The target was an NlpC/P60 domain-containing protein from Candidatus Wolfebacteria.

Target sequence: MNRAEQTAKLIATAEKYVGFPYAYGAYRDAKLGEDPKGFDCSFFTHYVFNQAIEKSLPLSSLEQAAEAFTGQREVKQLSEAQTGDLLFFRGDRGHYNDNLFNGREILIGHVGIYIKETNEIIHAQSAKGVIREKLEDVQKRVPKAYQITFIGNYF

Starting binder sequence: MYSYYADEFVRRFREAKSLREKAGVLALLFFFARQLRSPAFAEAVIDRMVAEGDISAEEVGELYDEIDFELSEDELRRLKEEARRLL

Predicted complex (target, then binder):
Amino acid sequence: MNRAEQTAKLIATAEKYVGFPYAYGAYRDAKLGEDPKGFDCSFFTHYVFNQAIEKSLPLSSLEQAAEAFTGQREVKQLSEAQTGDLLFFRGDRGHYNDNLFNGREILIGHVGIYIKETNEIIHAQSAKGVIREKLEDVQKRVPKAYQITFIGNYF
Amino acid sequence: MYSYYADEFVRRFREAKSLREKAGVLALLFFFARQLRSPAFAEAVIDRMVAEGDISAEEVGELYDEIDFELSEDELRRLKEEARRLL
């Protein structure tokens, strides 16, 4: 599968889960052969990548970013991002372990899947569940909470 | 090793009376865990509170939103300073 086919399958798979609720630690309740009943932010990206393109991402957002960092797959700015790239957000509750980033301070509290064509994010949002929404609408609400701190390519 | 601090965060959470106060306790927990470079500590405290019925997995998301969107910069700054003093 080329990148265009992979990203089309990724977005179609992610859309299947729109409307599912947010649930902290949802991976602990997952059962083989069944879709989860809900998602947290990094379990959503983990599950969608696994189902759509058989890519095994780490279960935590911090480690998902670290995988792209280690693999030299960082996207330097939003204007260079493509559909299917992951956007990582700081938030005030961001997790921190600079050992994973060769001493760079990268705080990560949230992750979502970017859709370039419409400037949207699809993500398991903490109060709304799995939702597809304009990135600018999310950032208008609380720009600091959705400050992008890392962008990763996993293709 | 940090069971004393875990008990303290759980106690504060149980004593909090509003959504905003509970969000403050979680924010304090995240700032504290950041100082330790230990996301695992924050997760363990939240996991314990879910397991013990202090909060549901869904309600954790509501508190995350309260932290992300509703706590003021002054509140967050005071909580960061308090987290420093707990160590």

All structures and binding changes described here were predicted by computer, not measured.

Step 1 made Tyr64Glu/Phe69Met in the starting binder, the first reference. On its fourth helix, Tyr64 lay against target Tyr22, Tyr24, Arg93 and Ser126, and Phe69 against target Arg141, Val142 and Tyr146. With these mutations, predicted binding was greatly weakened. No reliable complex emerged, perhaps because two broad aromatic surfaces were lost together.

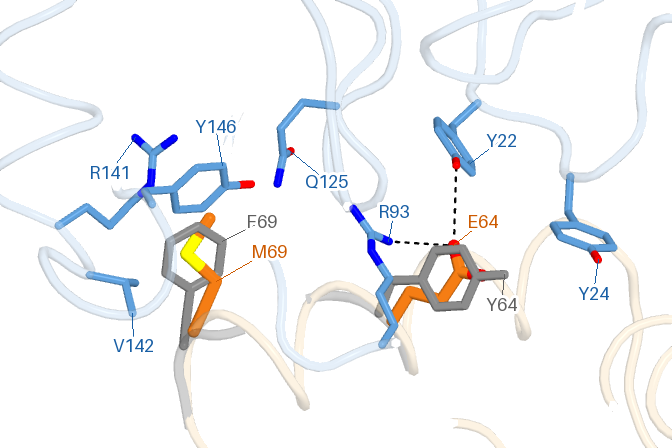
Tyr64Glu/Phe69Met near target Tyr24, Arg93 and Arg141, with old side chains gray, new ones orange and target residues blue. Here and below, any dashes link polar atoms that lie close in one sampled model; the description keeps to bonds found in a majority of the models.

Step 2 made Arg37Ala/Glu58Gln. Binder loop residue Arg37 rested on target Tyr96 and formed a salt bridge with Asp98, while Glu58 grazed target Tyr22 and Ala23. The pair was likely an improvement and became the reference. Ala37 made no lasting contact and Gln58 stayed peripheral. Binder Val50 reached target Tyr24, and binder Glu73 lost its salt bridge to target Lys144. These contacts did not clearly explain the gain.

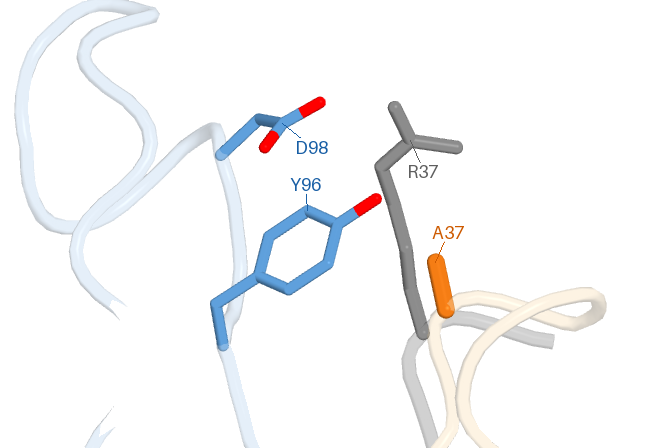
Arg37Ala beside target Tyr96 and Asp98.

Step 3 made Arg34Leu/Asp65Met. Binder Arg34 hydrogen-bonded to the backbone of target Asp92 and Gly94 and leaned on Tyr96 and Leu107. Asp65 hydrogen-bonded to target Gln125 and the Ala127 backbone. Given these mutations, the binder was expected to bind far worse. Its placement became uncertain, plausibly because neither hydrophobic replacement could supply those hydrogen bonds.

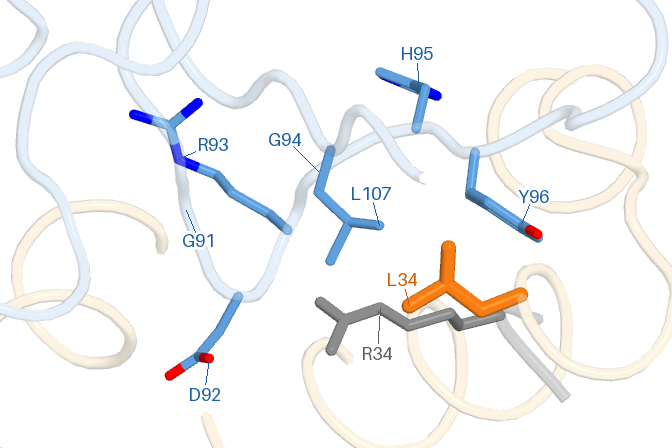
Arg34Leu beside target Asp92, Gly94, Tyr96 and Leu107.

Step 4 made Ile46Val/Lys80His. Ile46, on the binder's third helix, touched target Tyr24, and Lys80, on the fifth, paired with target Asp92. Modelled binding fell sharply. Val46 still met Tyr24 and binder Ile67 gained target Arg93, but His80 had no stable partner. A shorter cover over Tyr24, the lost salt bridge, or both may have been responsible.

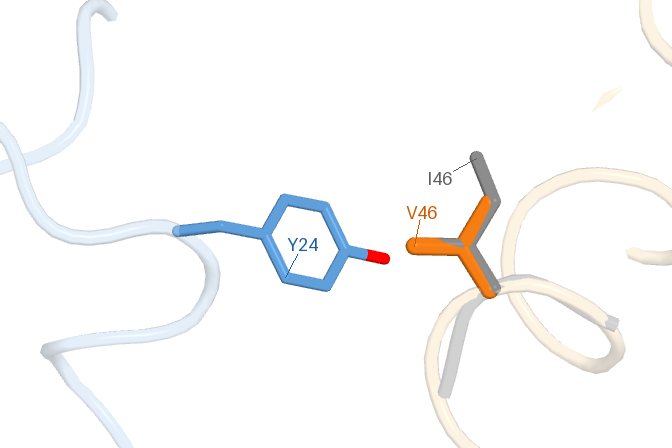
Ile46Val beside target Tyr24.

Step 5 made Phe30Thr/Asp65Met. Phe30, on the binder's second helix, lay against target Arg93 and His95, and Asp65 held its hydrogen bonds to target Gln125 and Ala127. This was likely a major setback, and no dependable binding mode was found. Threonine offers much less surface than a ring, although Asp65Met, shared with step 3, was also suspect.

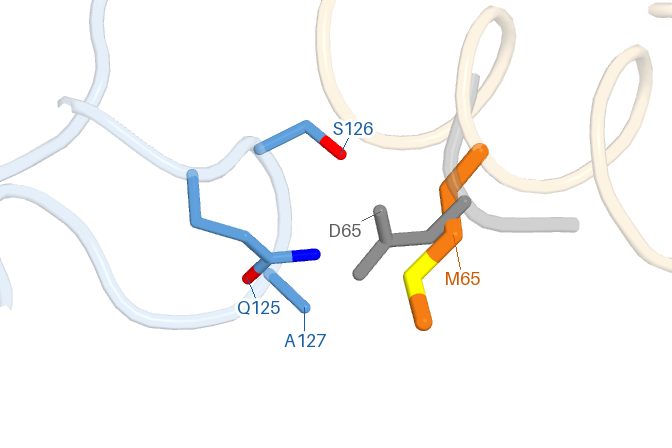
Asp65Met beside target Gln125, Ser126 and Ala127.

Step 6 made Phe31His/Asp47His. Binder Phe31 touched target Asp92, while Asp47 hydrogen-bonded to target Tyr24 and formed a salt bridge with Arg28. The variant was predicted to bind much worse, and its position on the target was unresolved. Losing the negative charge opposite Arg28 was one plausible cause.

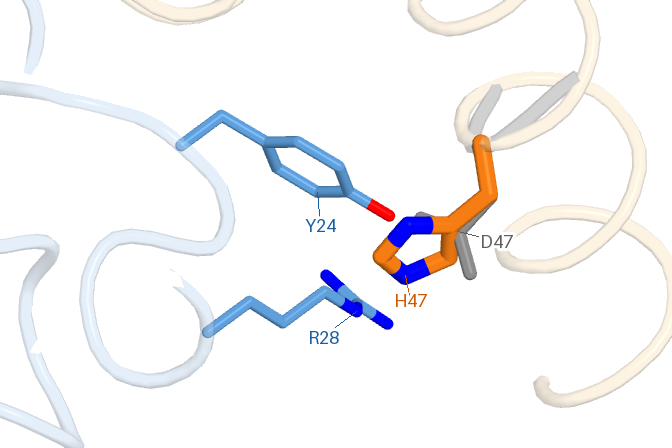
Asp47His near target Tyr24 and Arg28, with the variant laid onto the reference's pose.

Step 7 made Asp68Ala/Leu76Tyr. Binder Asp68 formed a salt bridge with target Arg93, and Leu76 rested against target Asp92. Introducing the pair greatly weakened computed binding. No trustworthy complex remained. Alanine could not balance the charge of Arg93, and tyrosine may have crowded the same target loop.

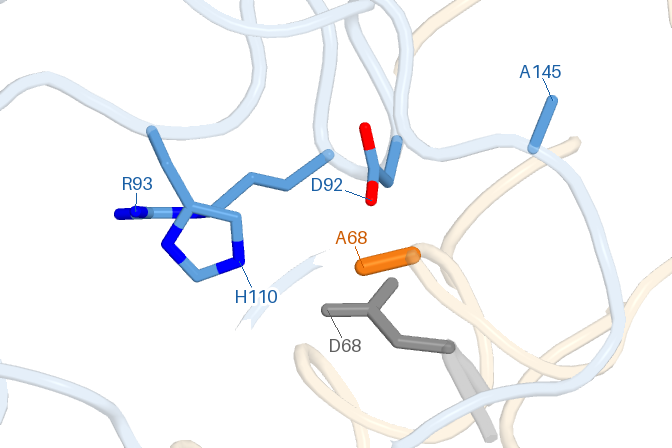
Asp68Ala near target Asp92, Arg93, His110 and Ala145.

Step 8 made Ala37Arg/Lys80Arg. Binder Ala37 had no consistent partner, and Lys80 paired with target Asp92. The change was likely an improvement and was carried forward as the reference. The restored Arg37 regained target Tyr96 and Asp98, Arg80 kept the Asp92 salt bridge, and binder Ile67 met target Arg93. Arginine can both lie along a ring and pair with an acid, which probably suited position 37, though neither mutation was tested alone.

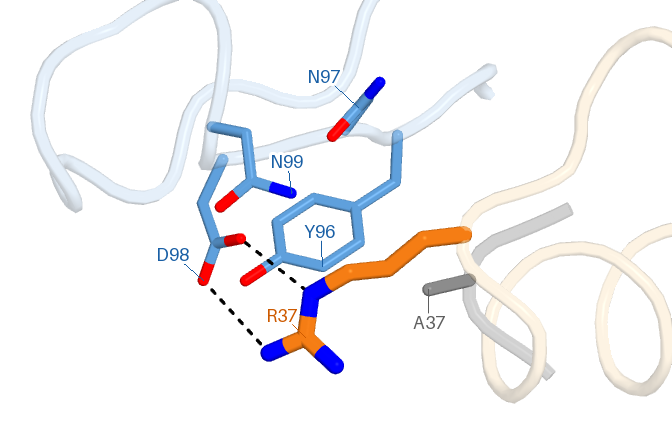
Ala37Arg beside target Tyr96, Asn97, Asp98 and Asn99.

Step 9 made Ala57Ser/Arg80Leu. Ala57, on the binder's fourth helix, sat against target Ala23 and Tyr24, sharing a backbone hydrogen bond with the latter. Arg80 paired with target Asp92. The variant was expected to bind about as well as the reference, which was retained. Ser57 kept the alanine's contacts, while Leu80 and binder Phe31 lost touch with Asp92. Serine was apparently small enough, and the salt bridge seemed dispensable here.

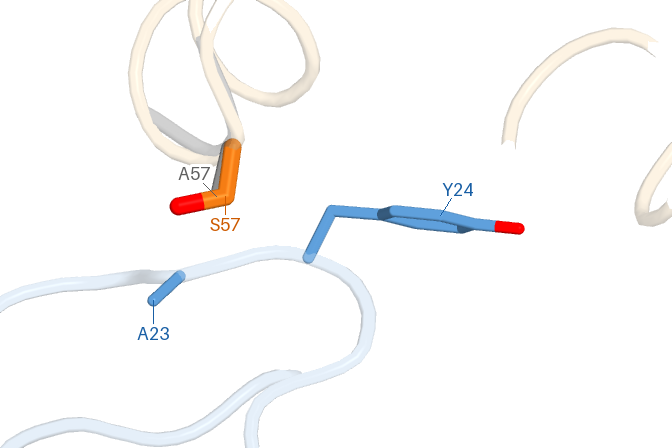
Ala57Ser beside target Ala23 and Tyr24.

Step 10 made Ile46Val/Glu62Leu. Binder Ile46 touched target Tyr24, and Glu62 only brushed target Ser126. Predicted binding was weakened. Val46 stayed on Tyr24 and Leu62 picked up target Ala127. Both variants containing Val46 had lost ground, suggesting that isoleucine's extra carbon mattered, although the mutation was never isolated.

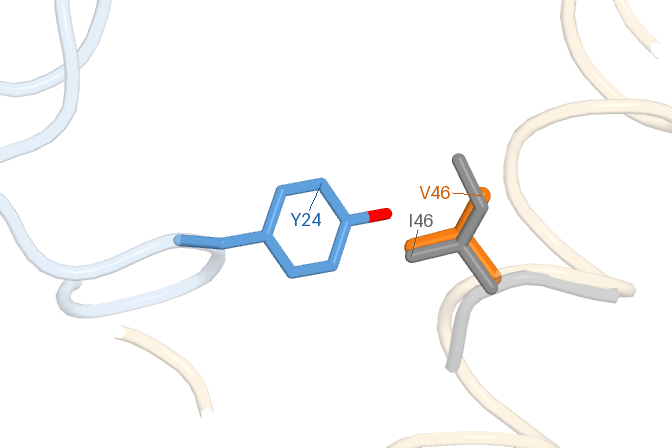
Ile46Val next to target Tyr24.

Step 11 made Gln58Trp/Asp65Tyr. Binder Gln58 skimmed target Tyr22, while Asp65 hydrogen-bonded to target Gln125 and Ser126 and touched Ala127. The pair was likely a large setback. Trp58 remained marginal and Tyr65 kept only Ala127, though binder Glu73 regained target Lys144. As with methionine at 65, losing the aspartate's hydrogen bonds was a reasonable explanation.

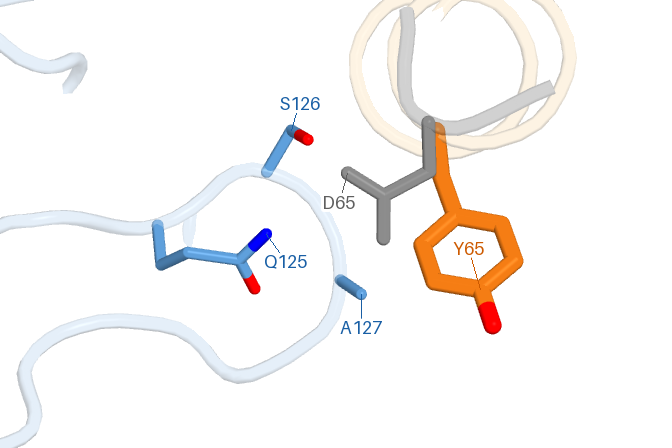
Asp65Tyr beside target Gln125, Ser126 and Ala127.

Step 12 made Pro39Val/Ala57Val. Pro39, on the binder's third helix, touched target His95, and Ala57 sat against target Ala23 and Tyr24. With both valines, the binder was expected to bind far worse. Each kept its predecessor's partners, but binder Arg37 slipped off target Tyr96 and Ile67 off target Arg93. A branched side chain at 57, or the loss of proline's rigidity, may have shifted the fit.

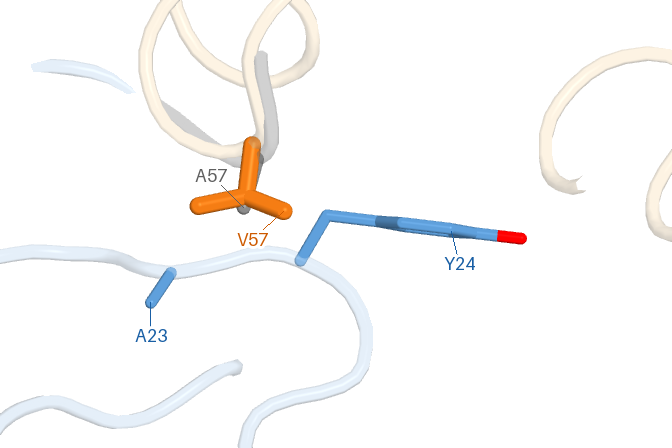
Ala57Val beside target Ala23 and Tyr24.

Step 13 made Phe31Tyr/Leu76Glu. Both original binder residues lay against target Asp92. The mutations weakened modelled binding. Tyr31 scarcely reached Asp92, and Glu76 put a negative charge next to it. Binder Arg34 and Arg80 also ended up near the positive target Arg90, and binder Asp68 no longer nestled against target Arg93. Repulsion between like charges probably contributed.

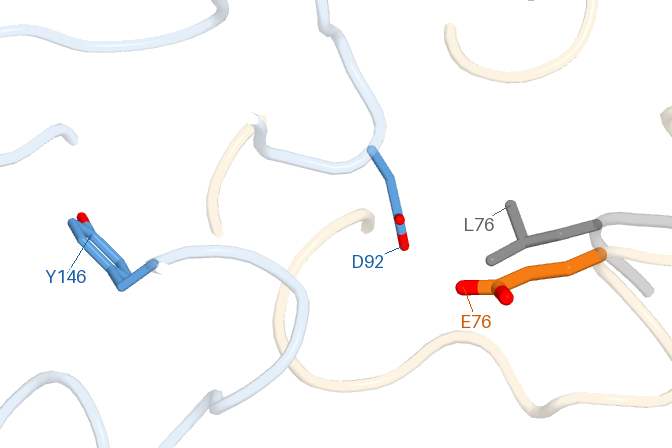
Leu76Glu near target Asp92 and Tyr146.

Step 14 made Glu43Asp/Ala57Trp. Binder Glu43 and Ala57 both hydrogen-bonded to target Tyr24 through their backbones, and Ala57 also touched target Ala23. This was likely a severe setback, with no convincing complex. Tryptophan was probably too large for a spot where the two backbones met.

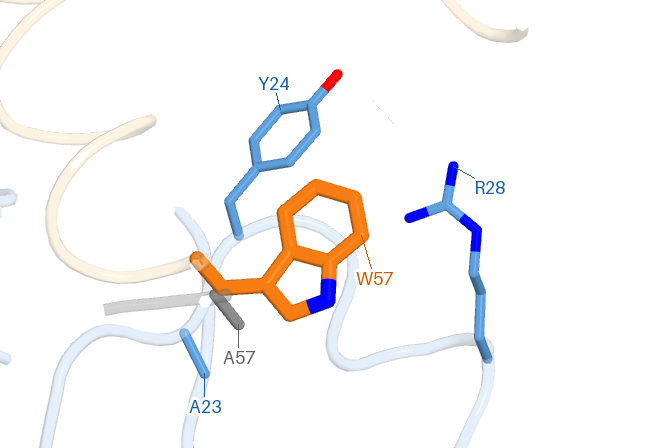
Ala57Trp near target Ala23, Tyr24 and Arg28.

Step 15 made Tyr64Met/Ile67Val. Binder Tyr64 spanned target Tyr24, Arg93 and Ser126, and Ile67 added to the cover over Arg93. The variant was predicted to bind much worse. It could not be placed reliably, suggesting that hydrophobicity alone did not replace the size and shape of the original pair.

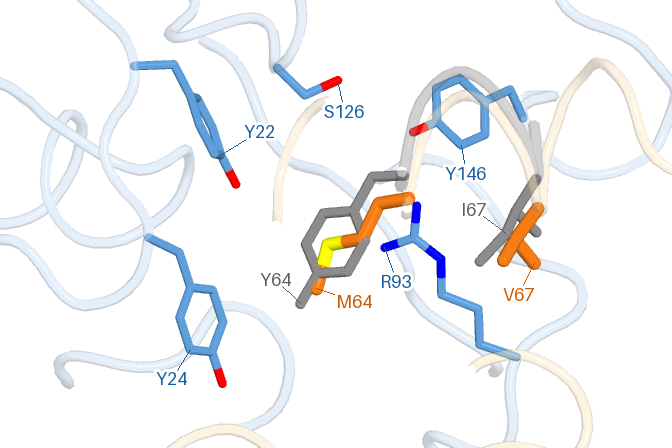
Tyr64Met/Ile67Val near target Tyr24, Arg93 and Ser126.

Step 16 made Arg37Met/Glu43Leu. Binder Arg37 engaged target Tyr96 and Asp98, and the Glu43 backbone bonded to target Tyr24. Computed binding dropped steeply. Met37 only grazed its site, and binder Phe69 left target Arg141. Leu43 kept the backbone bond and added contact with target Tyr24 and His95. Since alanine had been tolerated at 37, the lost salt bridge alone seemed an insufficient explanation.

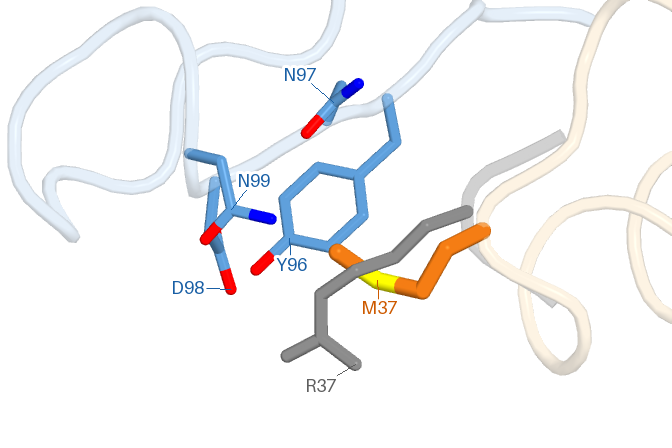
Arg37Met beside target Tyr96, Asn97, Asp98 and Asn99.

Step 17 made Phe30Asn/Ala57Phe. Binder Phe30 covered target Arg93 and His95, and Ala57 fitted against target Ala23 and Tyr24. The pair was likely a major setback and gave no well-defined complex. Removing a ring from a broad contact and forcing one into a tight site could each have done harm.

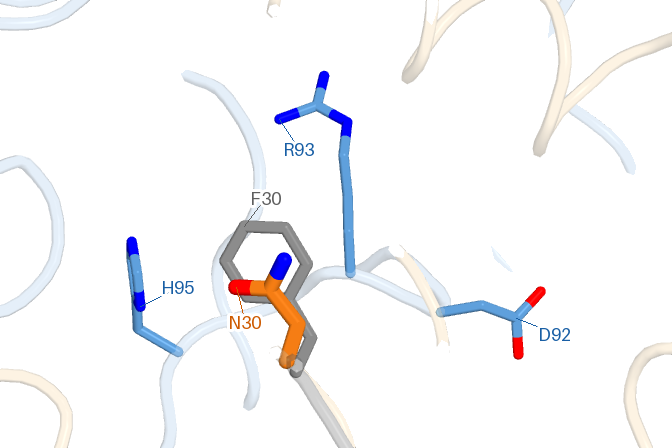
Phe30Asn near target Asp92, Arg93 and His95, with the variant laid onto the reference's pose.

Step 18 made Asp47Ala/Tyr64Phe. Binder Asp47 engaged target Tyr24 and Arg28, and Tyr64 lay against target Tyr24, Arg93 and Ser126. So altered, the binder was expected to bind far worse, and its pose was uncertain. Phenylalanine preserved the ring, making the lost hydrogen bond and salt bridge of Asp47 the likelier cause, though the tyrosine hydroxyl may also have mattered.

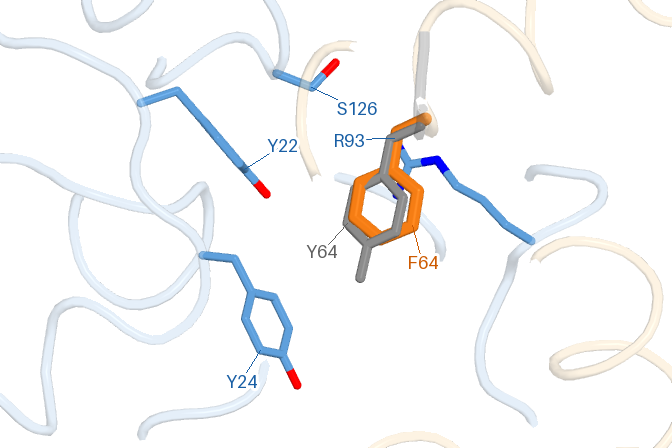
Tyr64Phe near target Tyr22, Tyr24, Arg93 and Ser126, with the variant laid onto the reference's pose.

The best design came from step 8 and differed from the start only by Glu58Gln/Lys80Arg. It was predicted to bind far better than the starting binder, with a confidently modelled interface.

Final binder sequence: MYSYYADEFVRRFREAKSLREKAGVLALLFFFARQLRSPAFAEAVIDRMVAEGDISAQEVGELYDEIDFELSEDELRRLREEARRLL

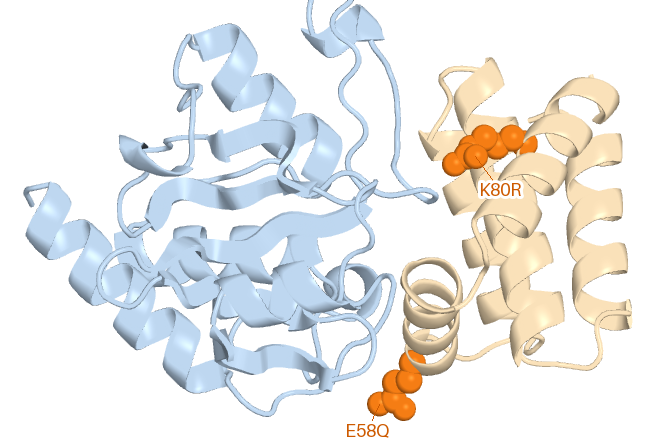
The final complex, with the target pale blue, the binder pale orange and side chains that differ from the start as orange spheres.

The predictions favored a binder that gripped both target Tyr24 and the target loop from Asp92 to Asp98, although paired mutations left individual contributions uncertain. Around Tyr24, they favored isoleucine at binder position 46, tyrosine at 64, an aspartate at 47 that also reached target Arg28, and a small residue, alanine or serine, at 57. Along the loop, they favored aromatic Phe30 and Phe31, hydrophobic Ile67 and Leu76, Arg34 for the target backbone, and Asp68 opposite target Arg93. Binder Asp65 supplied hydrogen bonds to target Gln125 and Ser126. Arginines at 37 and 80 matched target Asp98 and Asp92, but each could be replaced in some combinations. The changes to avoid were bulk at 57, a negative charge beside target Asp92, smaller side chains over target Tyr24 and Arg93, and loss of the polar groups at binder positions 34, 47, 65 and 68.